# Minibinder design against a Campylobacter HugZ family heme oxygenase

The starting design was an 89-residue minibinder that lay mainly with its fourth helix against a helical face of the target, a HugZ family heme oxygenase from Campylobacter.

Target sequence: MDAKRKAIEHMNSEHIDTLIMLCKHFGAVQNPTNVRLDSIDEDGMDIACDQLLVRVAFLKKAEQNGEGFKTAIIDLMSSLDIKEGIAAVSKDMIDFIDSFNSVLISSLNGDHCVCSYAPVVRDNNDFYILISEVSEHFKSIKENSDKISIMFLEDESKAKTVFARKRASFRSKAIFLDDKKESLFSKFESKFKSESAIKMIKNMSDFHIIKIEINKGRFVKGFGAAYDTDGFEIIQRAHGANPHNNKR

Starting design: MRRELIRAMMRALERHRDDFGDEDLFERFRRILERALDDDDDDDDDDGSSGDAAAEIEEIIDRASADDDGIPSELAFRLRFYLKMLRWW

Predicted complex (target, then binder):
Amino acid sequence: MDAKRKAIEHMNSEHIDTLIMLCKHFGAVQNPTNVRLDSIDEDGMDIACDQLLVRVAFLKKAEQNGEGFKTAIIDLMSSLDIKEGIAAVSKDMIDFIDSFNSVLISSLNGDHCVCSYAPVVRDNNDFYILISEVSEHFKSIKENSDKISIMFLEDESKAKTVFARKRASFRSKAIFLDDKKESLFSKFESKFKSESAIKMIKNMSDFHIIKIEINKGRFVKGFGAAYDTDGFEIIQRAHGANPHNNKR
Amino acid sequence: MRRELIRAMMRALERHRDDFGDEDLFERFRRILERALDDDDDDDDDDGSSGDAAAEIEEIIDRASADDDGIPSELAFRLRFYLKMLRWW
């Protein structure tokens, strides 16, 4: 009895964040409020949140003493797969990408690299860019359509430091969609409706819509937070090395 | 119990080794936890370094969590959980 009361008091005074996480994980509660541990026994915990009571089972029966409950809670938390990072990183990357009106492009003109940019629209897993046939990158993208990369790079004025600008980059290929320009142009009209030039560009024969299919990529949230991607899927945290580590 | 919690923190830290962009930060956590384990191997009445280690870890987590480029949110959550369990007698 005293051990149960002390466990409940400790969890409610120090571990509300843990109880909230358990309600989300086990009870399918999206935004739990008024969360508290209601009761504990050898088989688990009853967590009150809002008007619900969420039952959370221990991995093994707890000894009904202070150390038994402490061990059972530690074992439960150590066993849980808290996948907050991957889902949150994926959402952060998509939100970051969607904040851009244009994208940086790397392409090849023969043996030399071309650095350029273009207006961009995303539709699900695909990107579309709008470029003029009179520009150098139109030629390079057309001639080496399987050898391009794109990058979304945080504005330097918004970055905490130039050494850790937020960015997403993808190896990509280009697909020319001249026969679909009329049907695809509405995506640009919608996104750029405040730009007076968009209506004029619609009727210009030298502007093309190009589909960009992304492949392997990398998302850098900041220093030490880099992730490898396959398209929009976060695969793994990228390995970072600090080659300037001189300390002892 | 104290030793088991420190070992749990070490395991959590090692699982996230590759999530650190700053190897110096990872090594700082690792050294603090290793010192805390070494102190617990000594005389049971010696309580100095383990208390200092917990406070130092908590301070580093707080600073790293305020920095977007700091510690992974999952690891920070787990380390704070273990630190609070240390306060459970």

Binder Phe77, Phe81, Met85 and Trp88 rested on a largely nonpolar surface that included target Met21, Ile73, Ile74 and Met77. Alongside them, binder Lys84 and Arg87 formed salt bridges with target Asp17 and Glu14, respectively.

All structures and binding changes here were computed from modelled interfaces, not measured. Each candidate was made from, and compared with, the incumbent, the best design up to that point.

## 1. Glu27→Asp and Met85→Ile

Under these mutations, predicted affinity moved downward, and the starting design remained the incumbent. Binder position 27, in helix 2, had no steady target contact either way. Met85 had touched target His15, Lys70, Ile73 and Ile74. The shorter, branched isoleucine lost Ile73 and a backbone hydrogen bond to Lys70, making it the likelier cause.

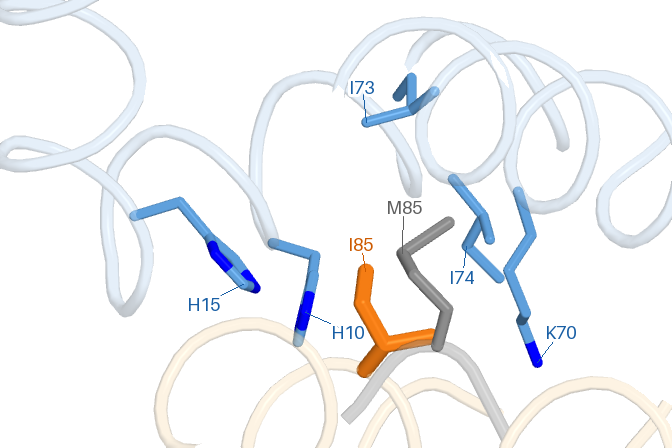
Met85→Ile beside target His15, Lys70, Ile73 and Ile74, with the old side chain gray, the new one orange and target residues blue. These views use one predicted model apiece and draw its polar contacts as dashes; a bond that most other predictions lack is treated as absent in the text.

## 2. Glu74→Trp and Arg78→Phe

Tighter binding was computed for this helix 4 pair, which became the incumbent. The pose shifted. Binder Glu74 had sat near the like-charged target Asp81, whereas tryptophan lay against target Glu84, Gly85 and Ala88. Phe78 exchanged arginine's hydrogen bonds to the target backbone for packing against Met21, Met77, Leu80, Asp81 and Glu84. Relieving repulsion and covering nonpolar surface may both have helped.

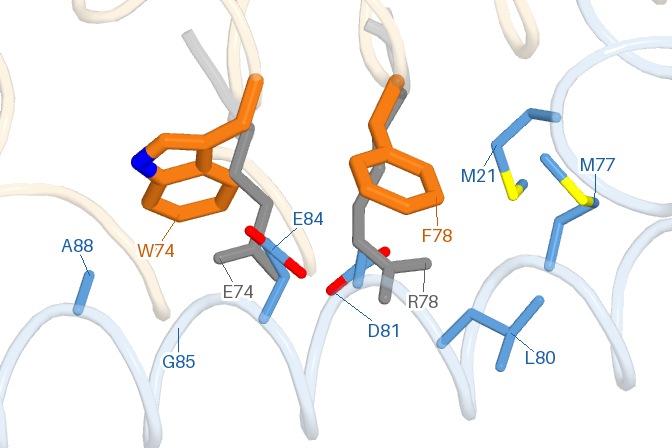
Arg78→Phe and Glu74→Trp near target Met21, Met77, Leu80, Glu84, Gly85 and Ala88, with the old binder laid onto the new pose.

## 3. Tyr82→Lys and Trp88→Phe

Predicted binding deteriorated sharply, and the incumbent stayed. Binder Tyr82 had hydrogen-bonded to target Ser78 and Asp81, while Trp88, just past helix 4, had nestled against target Ala7, His10, Lys70 and Ile73. The candidate could not be placed reliably, so it was unclear whether losing the phenol or shrinking the indole mattered more.

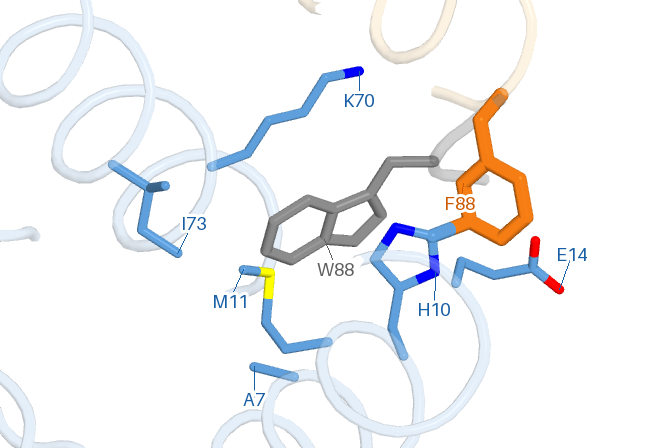
Trp88→Phe among target Ala7, His10, Met11, Lys70 and Ile73.

## 4. Asp18→Glu

With this mutation in place, the binder was expected to bind about the same, and it was not kept. Both acids, in binder helix 1, paired with target Arg237 and touched Ala225. The longer glutamate traded contact with target Lys221 for a hydrogen bond to Tyr227, apparently an even exchange.

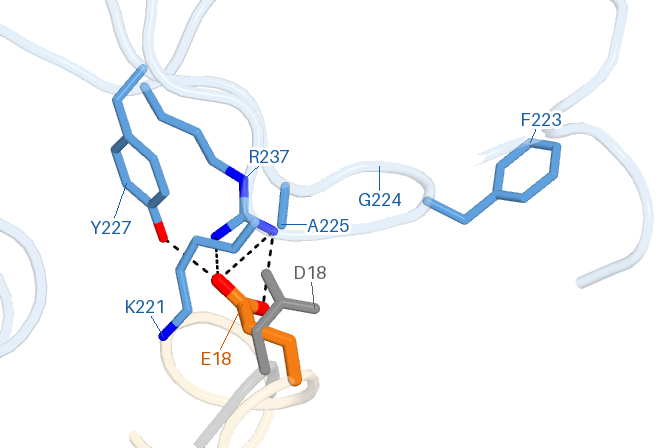
Asp18→Glu near target Lys221, Ala225, Tyr227 and Arg237.

## 5. Tyr82→Arg and Met85→Phe

Modelled affinity fell steeply under this pair, leaving the incumbent unchanged. Again, no dependable pose emerged. Arginine replaced the tyrosine bonded to target Ser78 and Asp81, and a rigid ring replaced the flexible methionine against target His15 and Ile74. Like candidate 3, this one put a positive charge at binder position 82, a suggestive but unproven link.

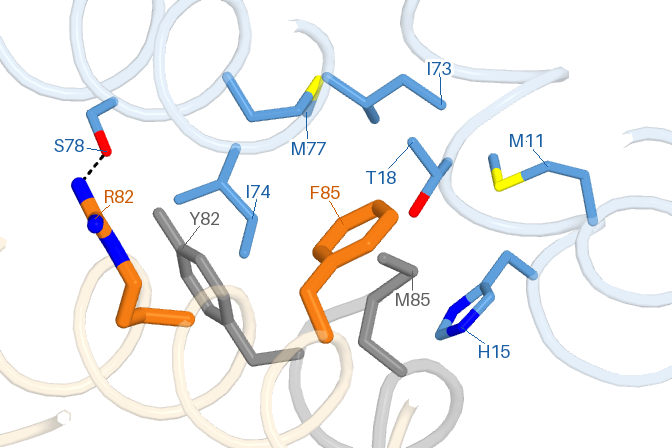
Met85→Phe and Tyr82→Arg near target His15, Ile73, Ile74, Met77 and Ser78.

## 6. Arg87→Asn

Essentially unaltered binding was computed, so arginine was retained. At the end of binder helix 4, Arg87 had formed a salt bridge with target Glu14; the short, neutral asparagine only grazed target His10 and Glu14. That charge pair seemed to contribute little, as is common where water competes for the charges.

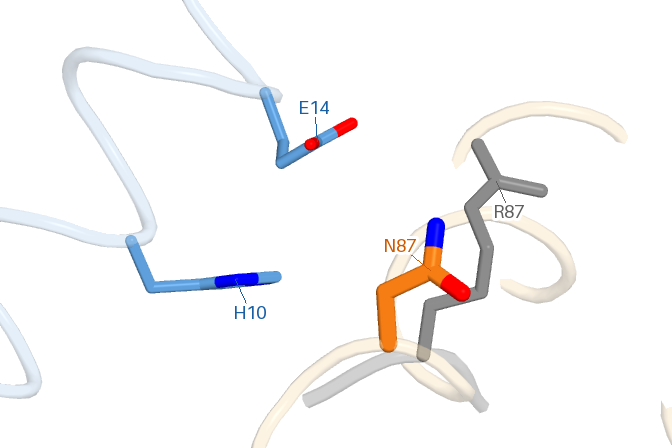
Arg87→Asn beside target His10 and Glu14.

## 7. Met1→Ser and Arg15→Phe

Predicted binding improved, and both mutations entered the incumbent. At the binder's N-terminus, methionine's contact with target Glu67 gave way to a backbone hydrogen bond with Thr71. In helix 1, Phe15 gave up arginine's salt bridge to target Asp81 but packed against target Gly85, Ile86, Val89 and Tyr227, with backbone hydrogen bonds to Tyr227 and Arg237. This nonpolar patch plausibly suited a ring, though neither mutation was tested alone.

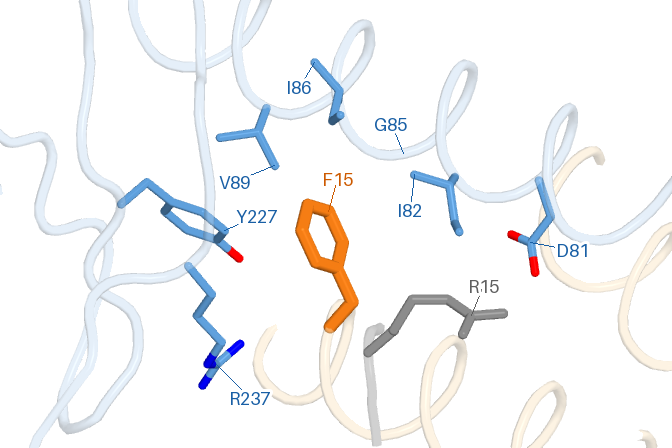
Arg15→Phe near target Asp81, Gly85, Ile86, Val89, Tyr227 and Arg237.

## 8. Leu5→Met and Ala12→Met

With these helix 1 mutations, the binder was predicted to bind worse, and both were dropped. Met5 kept leucine's contact with target Ile74 and reached Lys70, while Met12 pressed on target Asp81, which alanine had only brushed. Binder Ser1 lost its bond to target Thr71, and Phe15 slid from target Gly85 toward Ile82. The added bulk may have disturbed the helix's seating.

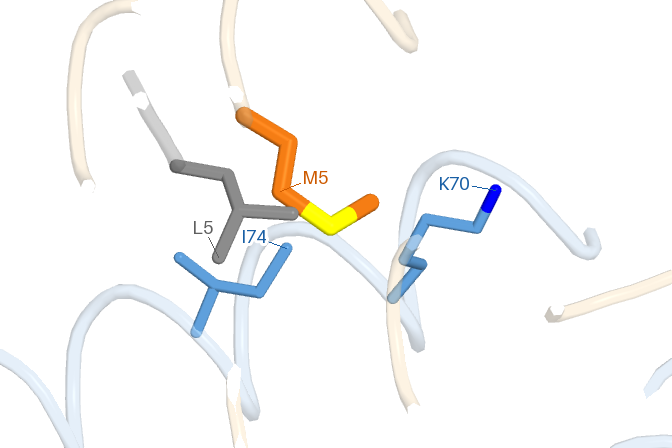
Leu5→Met beside target Lys70 and Ile74.

## 9. Phe77→Leu and Met85→Glu

Computed affinity moved downward, and the incumbent stood. Binder Phe77 had covered target Asp17, Thr18 and Met21; leucine reached only Met21. Glu85 hydrogen-bonded to target His10 and His15 but abandoned methionine's packing on Lys70 and Ile74. The new polar bonds apparently did not repay the lost coverage along helix 4.

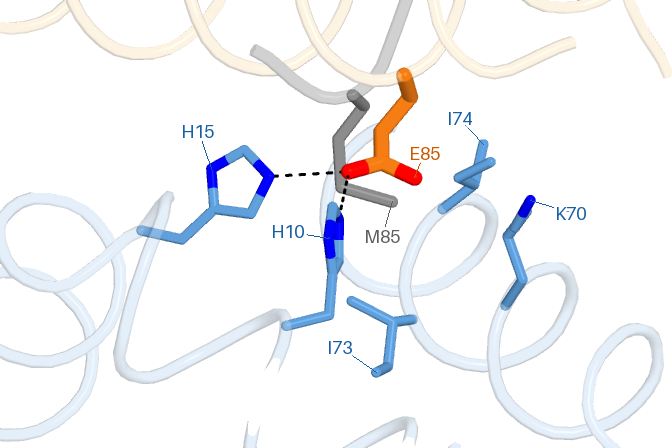
Met85→Glu among target His10, His15, Lys70 and Ile74.

## 10. Ala12→Met and Met85→Ser

Weaker binding was computed for this pair, which was set aside. This time binder Met12 scarcely reached target Asp81. Ser85 made only glancing contact with target His15 and Ile74, probably leaving methionine's space underfilled. Because Ala12→Met had also appeared in candidate 8, the loss could not be assigned to serine alone.

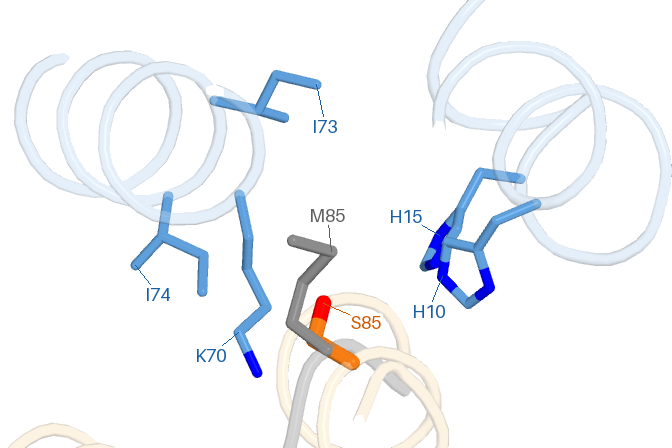
Met85→Ser near target His15, Lys70 and Ile74.

## 11. Trp74→Arg and Lys84→Arg

Modelled binding deteriorated greatly, and neither mutation was carried forward. Binder Arg74 still touched target Glu84 but no longer covered Gly85 and Ala88. Binder Arg84 lay against target Glu14 and His15 without lysine's salt bridge to Asp17 or its hydrogen bond to the Glu14 backbone. Keeping the positive charge had not preserved those interactions.

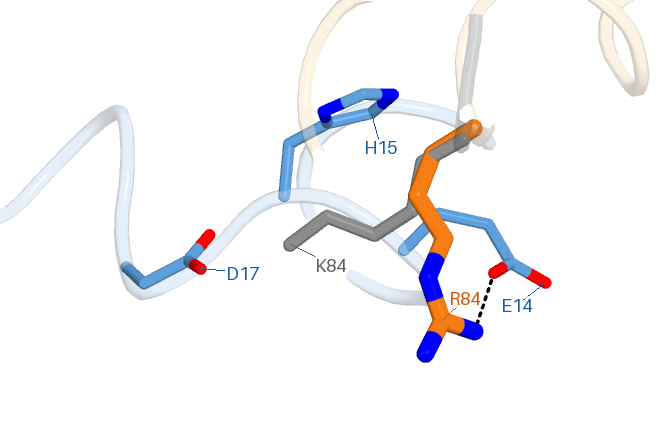
Lys84→Arg beside target Glu14, His15 and Asp17.

## 12. Leu5→Ala

With alanine here, the binder was expected to bind better, and this candidate became the incumbent. Leucine had packed against target Ile74, which alanine hardly reached, so the local contact did not explain the gain. Elsewhere, binder Arg11 gained contact with target Ser78, Phe15 moved from target Gly85 to Ile82, and Ser1 switched its backbone bond to target Lys70. A smaller side chain may have let helix 1 settle more favorably.

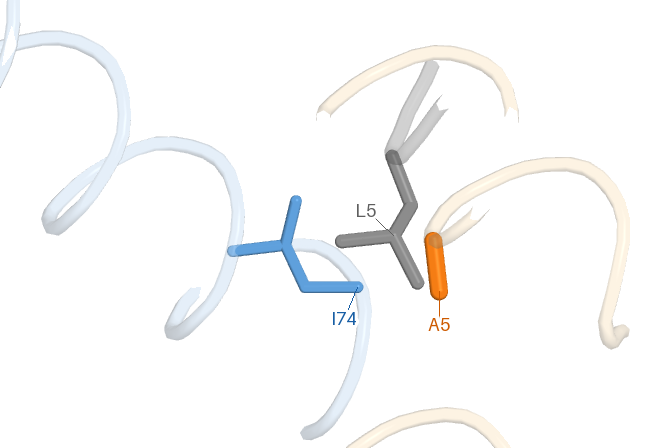
Leu5→Ala beside target Ile74.

## 13. Trp74→Tyr

Under this mutation, predicted affinity declined, so tryptophan stayed. Tyrosine touched the same target residues, Glu84, Gly85 and Ala88, but offered a smaller, more polar ring. Binder Arg11 also lost its hold on target Ser78, Asp81 and Ile82, which new contacts between binder Arg17 and target His244 apparently did not offset.

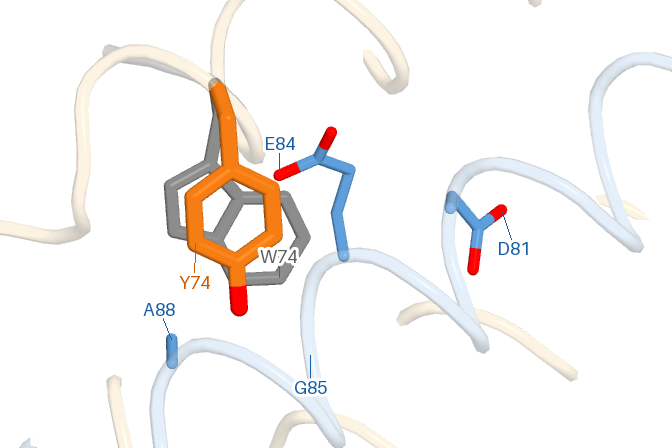
Trp74→Tyr against target Glu84, Gly85 and Ala88.

## 14. Glu4→Leu and Phe78→Gln

Much weaker binding was computed, and the incumbent was kept. Binder Leu4 removed a like-charge approach to target Glu67 and touched Ile74, but lost glutamate's hydrogen bond to Thr71. Gln78 hydrogen-bonded to target Asp81 while giving up the ring's contacts with Met21, Met77, Leu80 and Glu84. Uncovering that hydrophobic patch was the likelier cost, although the pair was not separated.

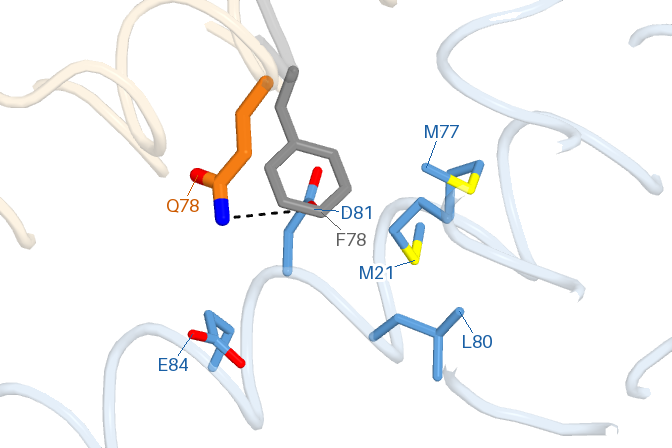
Phe78→Gln near target Met21, Met77, Leu80, Asp81 and Glu84.

## 15. Trp74→His

Predicted binding deteriorated, and tryptophan was again retained. The small, polar histidine made no lasting target contact, and binder Arg11 lost its salt bridge to target Asp81. Together with the tyrosine result, this suggested that the surface over target Gly85 and Ala88 needed tryptophan's breadth, not merely an aromatic ring.

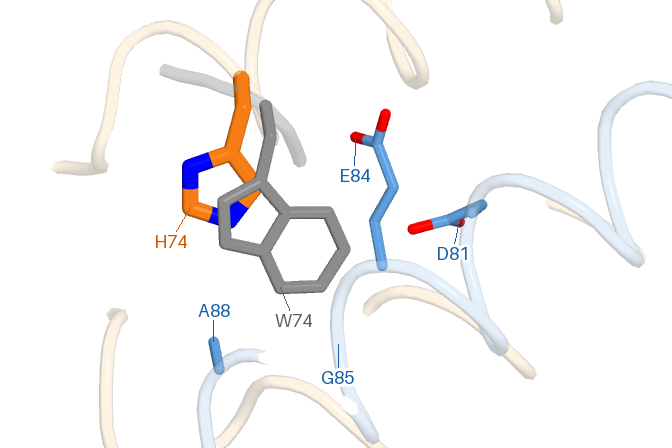
Trp74→His near target Glu84, Gly85 and Ala88.

## 16. Glu23→Asp and Arg31→Asn

With these mutations, the binder was expected to bind about the same, and the incumbent remained. Both positions lay in binder helix 2 and made no steady target contact before or after, consistent with the neutral outcome.

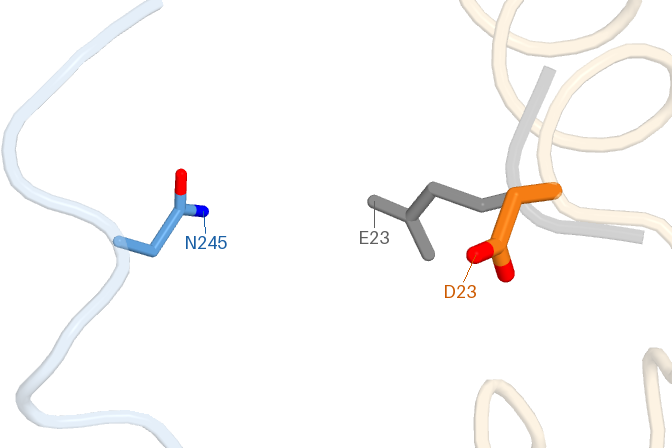
Glu23→Asp, with target Asn245 drawn.

## Final design and target preferences

The best design was candidate 12, carrying Met1→Ser, Leu5→Ala, Arg15→Phe, Glu74→Trp and Arg78→Phe. It had a confidently modelled interface and was predicted to bind far better than the start.

Final sequence: SRREAIRAMMRALEFHRDDFGDEDLFERFRRILERALDDDDDDDDDDGSSGDAAAEIEEIIDRASADDDGIPSWLAFFLRFYLKMLRWW

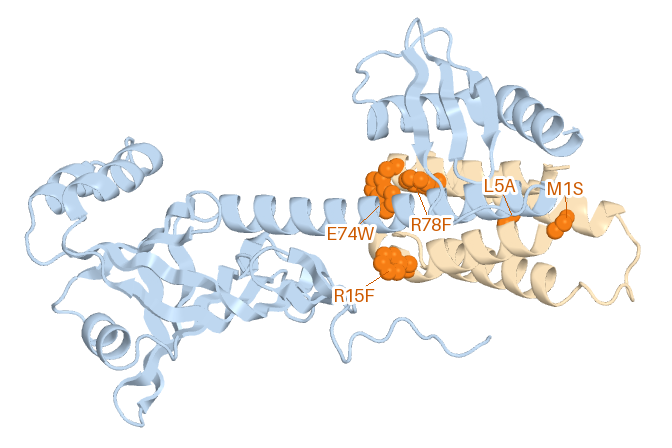
The whole final complex, with the target pale blue, the binder pale orange and side chains differing from the start as orange spheres.

The predictions favored large nonpolar side chains along binder helix 4. The clearest preference was Trp74, over target Glu84, Gly85 and Ala88. Paired mutations also supported Phe77 and Phe78 around target Met21, flexible Met85 against target His15 and Ile74, and Trp88 near target His10 and Ile73. Binder Phe81 sat centrally but was never varied.

Among polar contacts, the results supported keeping binder Tyr82 toward target Ser78 and Asp81, and Lys84 toward target Asp17, though neither was tested alone. Binder position 18 accepted either acid opposite target Arg237, and Arg87 appeared dispensable. In helix 1, the predictions favored a small residue at position 5 and, less certainly, alanine at 12 and phenylalanine at 15, with serine at the N-terminus.

The main things to avoid, by these predictions, were smaller rings at binder position 74, polar replacements at 78 or 85, a positive charge at 82, and extra bulk where helix 1 met the target at positions 5 and 12.